Side-chain swaps in a minibinder against ferrous iron transport protein A

The target is ferrous iron transport protein A from Bacillota, or possibly one domain of it: MALSSFYLTDILIKNEQSEETLSSLSDLAVGQTGVVRLIDGQGEIKRRLMDMGITRGTSIAVHKLAPLGDPMELHLRGYSLSLRKIDAEKIKIVTQNHKEK

The starting binder is: GLLLPSKYYKYAENVYSDGDEYVIFVPLLRPFSIAFMRRPDLVKERVRREHGLDLPRGAKVIFWLDGNPEFRVPKEYAEQQ

Folding the sequences together gives this model.
């Protein structure tokens, strides 16, 4: 898929004007928090993530990483969830870390 | 399993050390609902009833995507009874 530079520019400008940069939950570090925007998973995995409370608007904090960096210990909705990074990468979030601006 | 308290021996292959905690994975539980997951005392009661695992009050409950719980037990609690 080759997008024209004009089209790519429009997409990038709209993303930056929204003040939302989507990150993968798997990229967050300990102490960071993100708010879920969407789940990229297919039917069953998306349903399992939603059944565990991972839905649009859910705030998820990264509490701990296992010694090898996988899985992630997350905190959301008053409980803790251990999630492998391959599954966490399907969860697109907006970072709530207001360390600047 | 050499440093595990005897009450955790049947889970020895599902236990690892992480700092000052033992981490115990308890497979084959039925999935928990979100409302139930917010009640760690009820989770521990079900695990005791269904699997015979009596966890100390300070044990932390962490869920996996399949609904199975993982328990983090401070080593000081695990060794004292």
């Amino acid at each position: 898929m080759a997008l024209s530079s004009f089209y790519l520019t429009d997409i990038l400008i709209k993303n930056e004007q929204s003040e939302e940069t989507l990150s993968s939950l798997s990229d967050l570090a300990v102490g960071q928090t993100g708010v879920v925007r969407l789940i990229d998973g297919q039917g069953e995995i998306k349903r399992r993530l939603m059944d565990m409370g991972i839905t649009r608007g859910t705030s998820i904090a990264v509490h701990k990483l296992a010694p090898l960096g996988d899985p992630m210990e997350l905190h959301l909705r008053g409980y803790s969830l251990s999630l492998r990074k391959i599954d966490a990468e399907k969860i697109k979030i907006v970072t709530q870390n207001h360390k600047e601006k | 399993g050499l440093l595990l308290p005897s009450k955790y021996y049947k889970y020895a292959e599902n236990v690892y050390s992480d700092g000052d905690e033992y981490v115990i994975f308890v497979p084959l539980l039925r999935p928990f609902s979100i409302a139930f997951m917010r009640r760690p005392d009820l989770v521990k009661e079900r695990v005791r009833r269904e699997h015979g695992l009596d966890l100390p009050r300070g044990a932390k409950v962490i869920f996996w995507l399949d609904g199975n719980p993982e328990f983090r037990v401070p080593k000081e609690y695990a060794e004292q009874q």

All the structures and binding effects described here are computed predictions rather than measurements.

The first design changes the binder's Leu65 to Val. This leucine sits in the loop just after the third strand and rests against the target's Arg48, Leu49, Met52 and Leu83. The predicted consequence is much worse binding, and the starting sequence remains the running best. The variant has no reliable placement on the target, so there are no new contacts to read. Valine is still hydrophobic, but it is shorter and branches next to the backbone, and it probably cannot fill the space that leucine reaches.

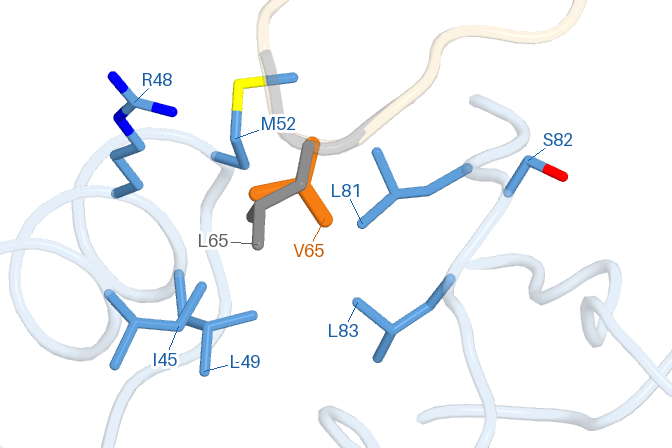
Leu65 to Val near the target's Arg48, Leu49, Met52 and Leu83, with the old side chain in gray, the new one in orange and target residues in blue. Only one of the repeated predictions is pictured each time, with dashes for its possible hydrogen bonds; the text follows the consensus of the predictions, so the two can differ.

Next comes Leu55 to Ile, at a binder loop position with no lasting contact with the target. With this swap included, the binder is predicted to outbind the running best, and it takes over that role. Ile55 stays off the target too, and the binder's Ile34 actually loses its contact with the target's Tyr79. The contacts do not explain the gain, though the different branching might suit the binder's own packing.

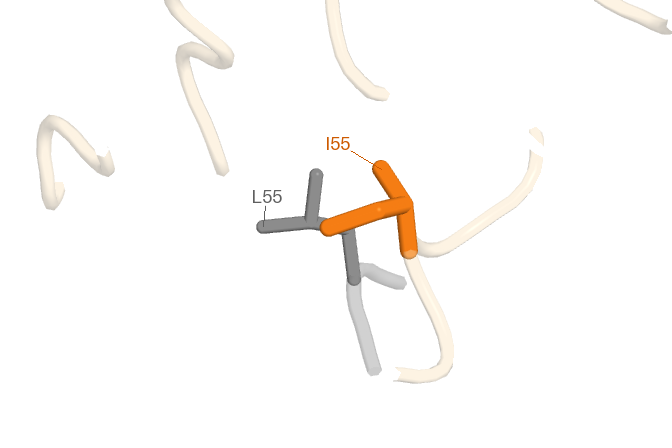
Leu55 to Ile, with no target residue near enough to show.

Now take Phe63 to Glu, in the binder's third strand. The backbone here hydrogen-bonds to the backbone of the target's Ser80 and Ser82, pairing one strand with another. After the swap, the binder is expected to hold the target far more loosely than the running best does, and the design is set aside. No trustworthy pose emerges. Glutamate can make the same backbone bonds in principle, so I suspect the side chain: a large ring may support this strand in a way that a flexible, charged group cannot.

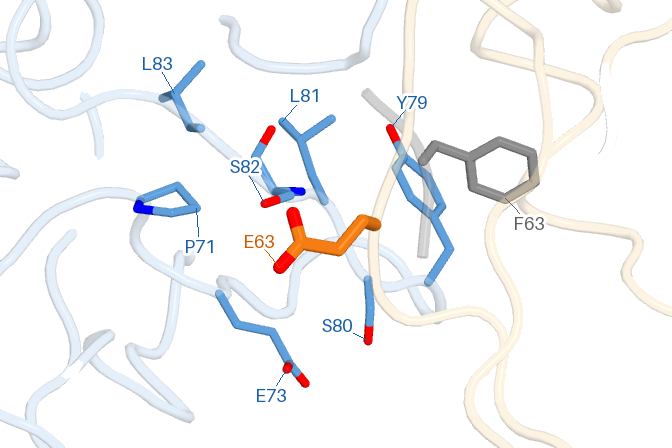
Phe63 to Glu, overlaid on the earlier design's pose, with the target's Tyr79, Ser80, Leu81 and Ser82.

The following design combines Phe25 to Met, in the binder's second strand, with Ala35 to Ser, in its second helix. Neither original residue touches the target consistently. Predicted binding improves, and both swaps go into the running best. The new residues make no regular contact either, but the binder's Ile34 returns to the target's Tyr79, while its Leu65 comes away from the target's Met52. A small adjustment in how the helix and sheet sit together could do this, although the two swaps cannot be judged separately.

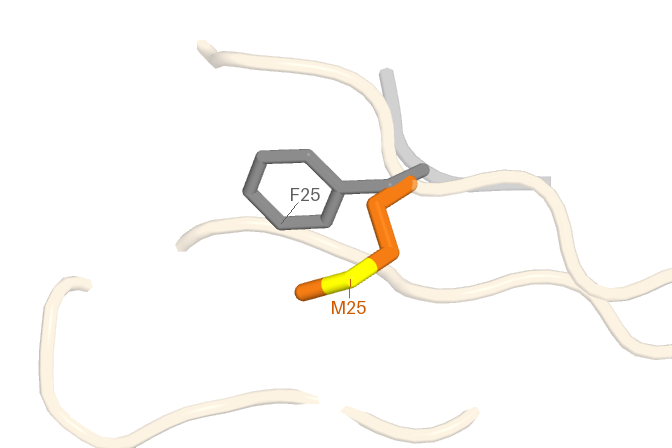
Phe25 to Met, with no target residue within drawing range.

Another pair is Arg38 to Val and Ile62 to Leu. The binder's Arg38, in the second helix, lies against the target's Arg77 and Gly78, and its Ile62, in the third strand, covers the target's Glu73, Ser80, Leu81 and Ser82. Carrying both, the binder is predicted to fall far short of the running best, and neither is kept. The complex cannot be placed with confidence. Valine lacks the reach of arginine, and leucine generally favors a strand less than isoleucine does, so either or both could be responsible.

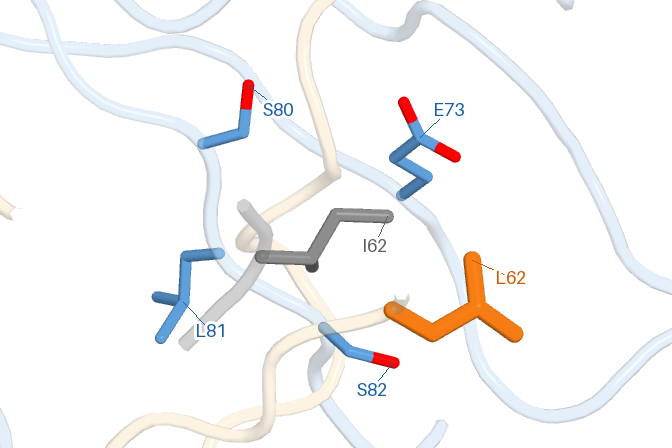
Ile62 to Leu, superimposed on the earlier design's pose, beside the target's Glu73, Ser80, Leu81 and Ser82.

Tyr9 to Glu alters the binder's first helix, where the tyrosine has no persistent contact with the target. The modelled grip is looser than that of the running best, so the tyrosine stays. Glu9 does not engage the target either, and the interface offers no explanation. Perhaps the ring contributes to the binder's own fold.

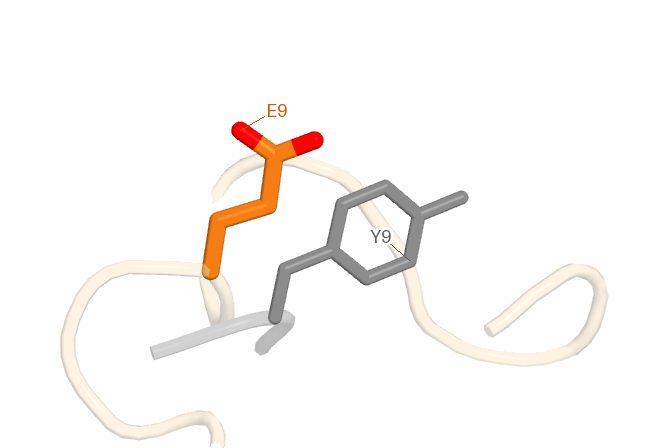
Tyr9 to Glu, with no target residue close enough to appear.

The next design makes three swaps: Pro27 to Lys in a loop, Ile34 to Thr in the second helix, and Pro69 to Ile in the fourth strand. Neither proline holds a contact with the target, while Ile34 now leans on the target's Met52, Arg77 and Tyr79. Computed binding improves, and this becomes the running best with all three retained. Thr34 keeps Met52 and Tyr79 but lets go of Arg77, and Lys27 and Ile69 remain off the interface. The binder's Arg38 ends up near the like charge of the target's Arg77, hardly an obvious benefit. Replacing prolines frees the backbone and restores amide hydrogens, which might help the fold, but no single swap can take the credit.

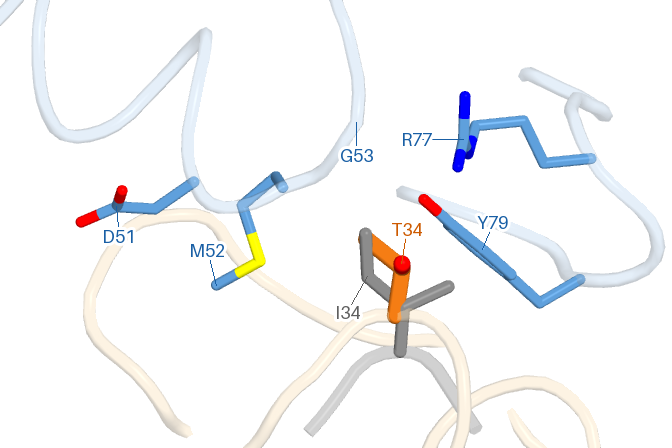
Ile34 to Thr, near the target's Met52, Arg77 and Tyr79.

Then come Phe32 to Arg, Arg38 to Phe and Asp66 to Gln. The binder's Phe32 and Asp66, both in loops, only graze the target, at Met52 and Arg48 respectively. Its Arg38 lies along the target's Arg77, Gly78 and Tyr79. With these swaps in place, the binder is expected to underperform the running best by a wide margin, and they are dropped. Arg32 makes no stable contact, and Gln66 merely brushes the target's Arg48 and Asp87. Phe38 contacts Met52 and Tyr79, while the binder's Thr34 loses both of those partners and its Met37 loses Tyr79. The new ring may crowd out its helical neighbors, canceling any benefit from removing the charge repulsion, though the loop swaps could also contribute.

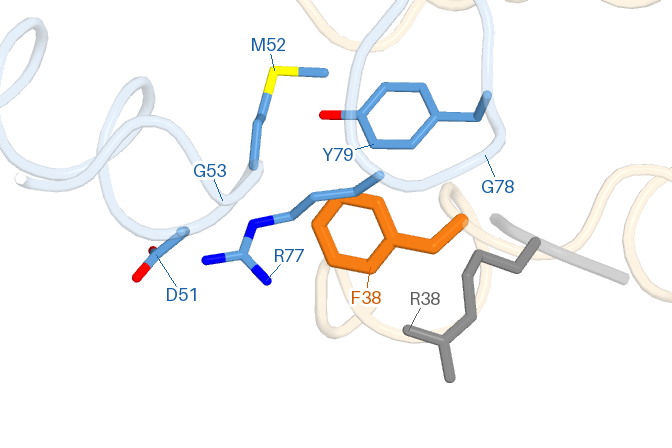
Arg38 to Phe, with the target's Met52, Arg77, Gly78 and Tyr79.

Ser17 to Ala is tried together with Thr34 to Ile. The binder's Ser17, in the first strand, has no regular partner on the target, and its Thr34 touches the target's Met52 and Tyr79. The predicted hold is about as tight as before, and the running best is unchanged. Ala17 makes no lasting contact. Ile34 meets the target's Gly53, Arg77 and Tyr79, and the binder's Arg38 slips off the target's Gly78. It looks like an even trade, suggesting that position 34 accepts either of these similarly branched side chains.

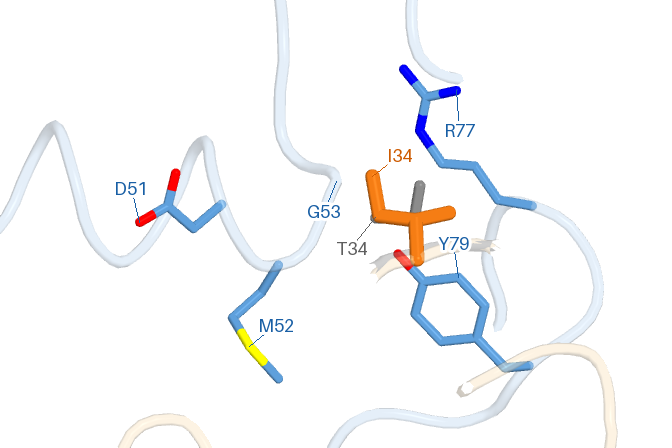
Thr34 to Ile, beside the target's Met52, Gly53, Arg77 and Tyr79.

Thr34 to Ile is next paired with Phe36 to Glu, in the same binder helix. The threonine sits on the target's Met52 and Tyr79, whereas the phenylalanine has no consistent target contact. Modelled binding worsens, and the pair is discarded. Ile34 reaches only the target's Gly53, and Glu36 stays off the interface. The binder's Arg38 leaves the target's Arg77 and Gly78, and its Lys60 loses a salt bridge to the target's Glu73, although its Leu65 gains a backbone hydrogen bond to the target's Arg48. Since Ile34 was tolerated in the previous design, Glu36 is the likelier cause, perhaps by unsettling the helix.

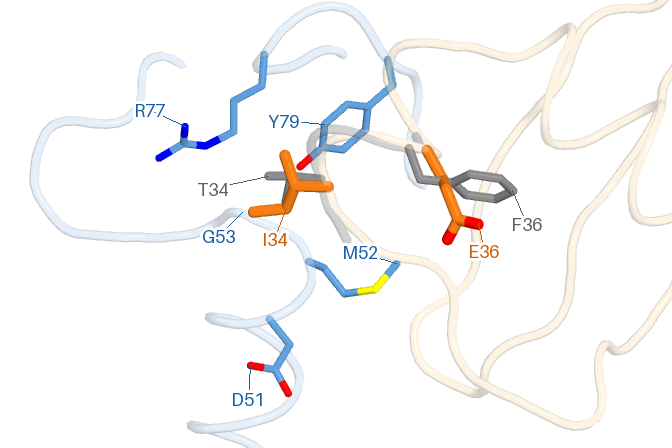
Thr34 to Ile and Phe36 to Glu, with the target's Met52, Gly53, Arg77 and Tyr79.

The design after that has Thr34 to Val, Lys60 to Ala and Leu65 to Asn. All three positions contact the target: Thr34 at Met52 and Tyr79, Lys60 through its salt bridge from the third strand to Glu73, and Leu65 at Arg48, Leu49, Leu83 and Asp87. This binder is predicted to trail the running best by a long way and is not carried forward. It has no dependable pose. Valine is nearly the shape of threonine, but alanine cannot form the salt bridge, and asparagine brings a polar amide to a largely greasy patch. Those last two seem the more probable causes.

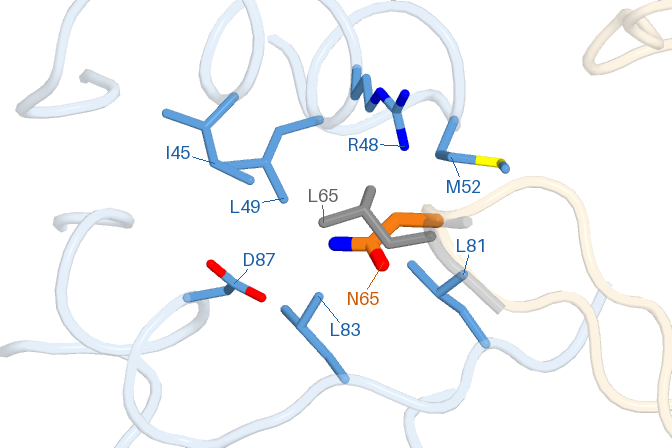
Leu65 to Asn, placed on the earlier design's pose, among the target's Arg48, Leu49, Leu83 and Asp87.

Now Thr34 to Ile accompanies Glu76 to Asp. The binder's Thr34 again starts on the target's Met52 and Tyr79, and its Glu76, in the fourth helix, has no sustained contact. The design is expected to hold on about as firmly as the running best, which stays in place. Ile34 keeps both partners and adds the target's Gly53, Asp76 remains off the interface, and the binder's Arg38 no longer has its charge close to the target's Arg77. These changes seem to count for little, which hints that the earlier three-swap gain owed more to replacing one or both prolines than to threonine.

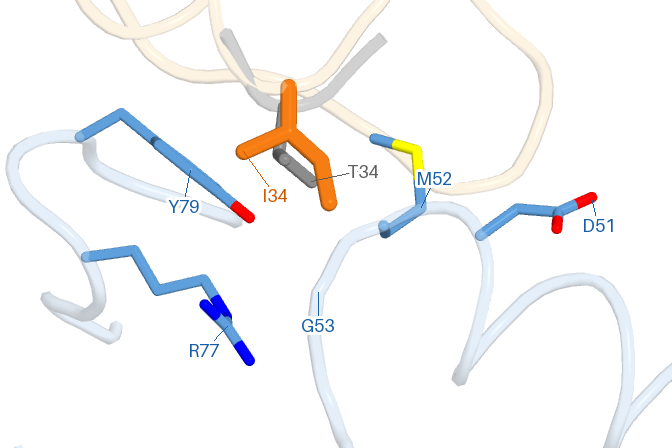
Thr34 to Ile, next to the target's Met52, Gly53 and Tyr79.

Another combination is Phe32 to Met, Thr34 to Ile and Leu65 to Val. On the target, Phe32 skims Met52, Thr34 contacts Met52 and Tyr79, and Leu65 nestles among Arg48, Leu49, Leu83 and Asp87. Predicted binding drops sharply, and the running best stands. Met32 has no regular contact, and Ile34 touches Met52, Gly53 and Tyr79. Val65 keeps Arg48 and Leu83 but falls short of Leu49 and Asp87. This fits the first design and the idea that valine underfills the site, although Met32 may share the blame.

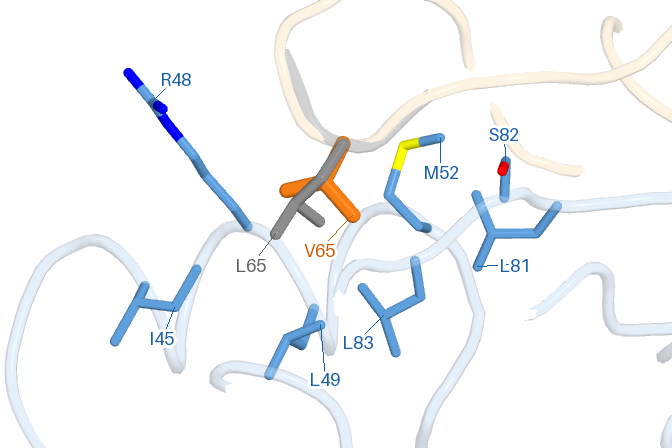
Leu65 to Val, with the target's Arg48, Leu49, Met52 and Leu83.

Next are Arg38 to Lys, Lys60 to Glu and Phe63 to Leu. The binder's Arg38 lines the target's Arg77, Gly78 and Tyr79, and its Lys60 pairs with the target's Glu73. Its Phe63 now rests on the target's Tyr79, besides making the backbone bonds to Ser80 and Ser82. With all three included, the binder is computed to bind far less well than the running best, and none is adopted. Lys38 makes only glancing contact with those same partners. Glu60 finds a salt bridge to the target's Lys64 but sits near the like charge of Glu73. Leu63 keeps the backbone bonds and trades Tyr79 for the target's Met52 and Leu81, while the binder's Met37 loses Met52. Thinner packing and acid facing acid could both hurt, and their effects cannot be separated here.

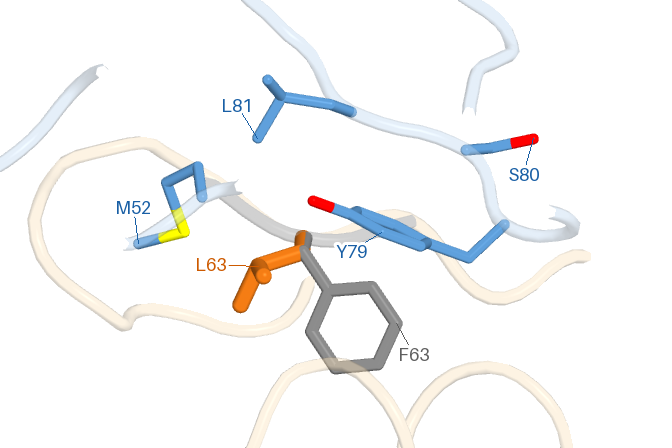
Phe63 to Leu, near the target's Met52, Tyr79, Ser80 and Leu81.

Phe36 to Glu is also tried alone, replacing a ring in the binder's second helix that has no enduring contact with the target. The expected hold is much looser than that of the running best, so the phenylalanine remains. Glu36 does not engage the target, yet the binder's Thr34 comes off the target's Met52. Both designs containing Glu36 lose predicted binding and some contacts from this helix, so I infer that Phe36 helps position the helix from within the binder.

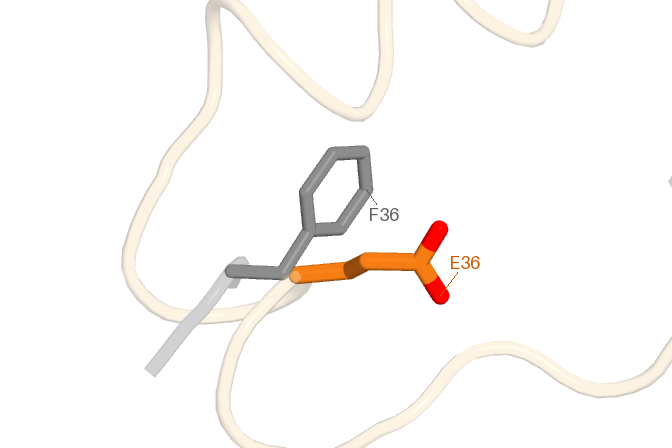
Phe36 to Glu, with no target residue near enough to be included.

Phe63 to Leu is likewise tested by itself. The binder's phenylalanine lies against the target's Tyr79, with its backbone bonded to the target's Ser80 and Ser82. Modelled binding worsens greatly, and the swap is not kept. Leu63 preserves the backbone bonds and touches the target's Met52, Tyr79 and Leu81, but the binder's Met37 loses the target's Met52 and its Arg38 no longer presses on the target's Arg77. Strand pairing and a hydrophobic side chain apparently are not enough. Taken with the glutamate result, this suggests that the ring's size and flatness help seat the strand and helix together on the target.

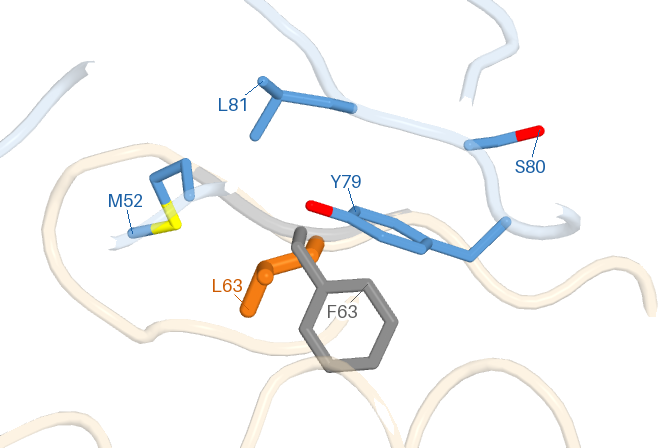
Phe63 to Leu on its own, with the target's Met52, Tyr79, Ser80 and Leu81.

The best design overall carries Phe25 to Met, Pro27 to Lys, Ile34 to Thr, Ala35 to Ser, Leu55 to Ile and Pro69 to Ile. It is predicted to bind far better than the starting sequence, with a confidently modelled interface.

Its sequence is: GLLLPSKYYKYAENVYSDGDEYVIMVKLLRPFSTSFMRRPDLVKERVRREHGLDIPRGAKVIFWLDGNIEFRVPKEYAEQQ

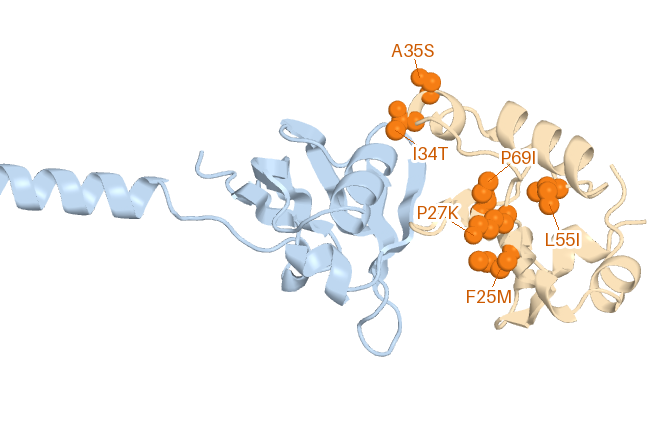
The final complex, with the target in pale blue, the binder in pale orange and side chains that differ from the start as orange spheres.

For this target, the predictions favor a binder strand that pairs with the backbone of the target's Ser80 and Ser82, with phenylalanine at binder position 63 and leucine at 65 to fill the patch by the target's Arg48, Leu49 and Leu83. The favored strand also keeps a positive Lys60 opposite the target's Glu73, a branched Ile62 over the target's Glu73 and Ser80 to Ser82, and a bulky Trp64 on the target's Pro71 and Ser82. The evidence for these is softer, since positions 60 and 62 changed only alongside others and 64 never changed.

The binder's second helix covers the target's Met52 and Tyr79, using either threonine or isoleucine at 34 and the untested Met37. Its long Arg38 is favored despite the target's nearby Arg77, though it too was only replaced in combination. The predictions argue against a shorter or polar side chain at binder position 65, leucine or glutamate at 63, and glutamate in place of Tyr9 or Phe36. Of the retained swaps, only the one at 34 touches the target, so the predicted gains probably come from how the binder supports the contacts it already has.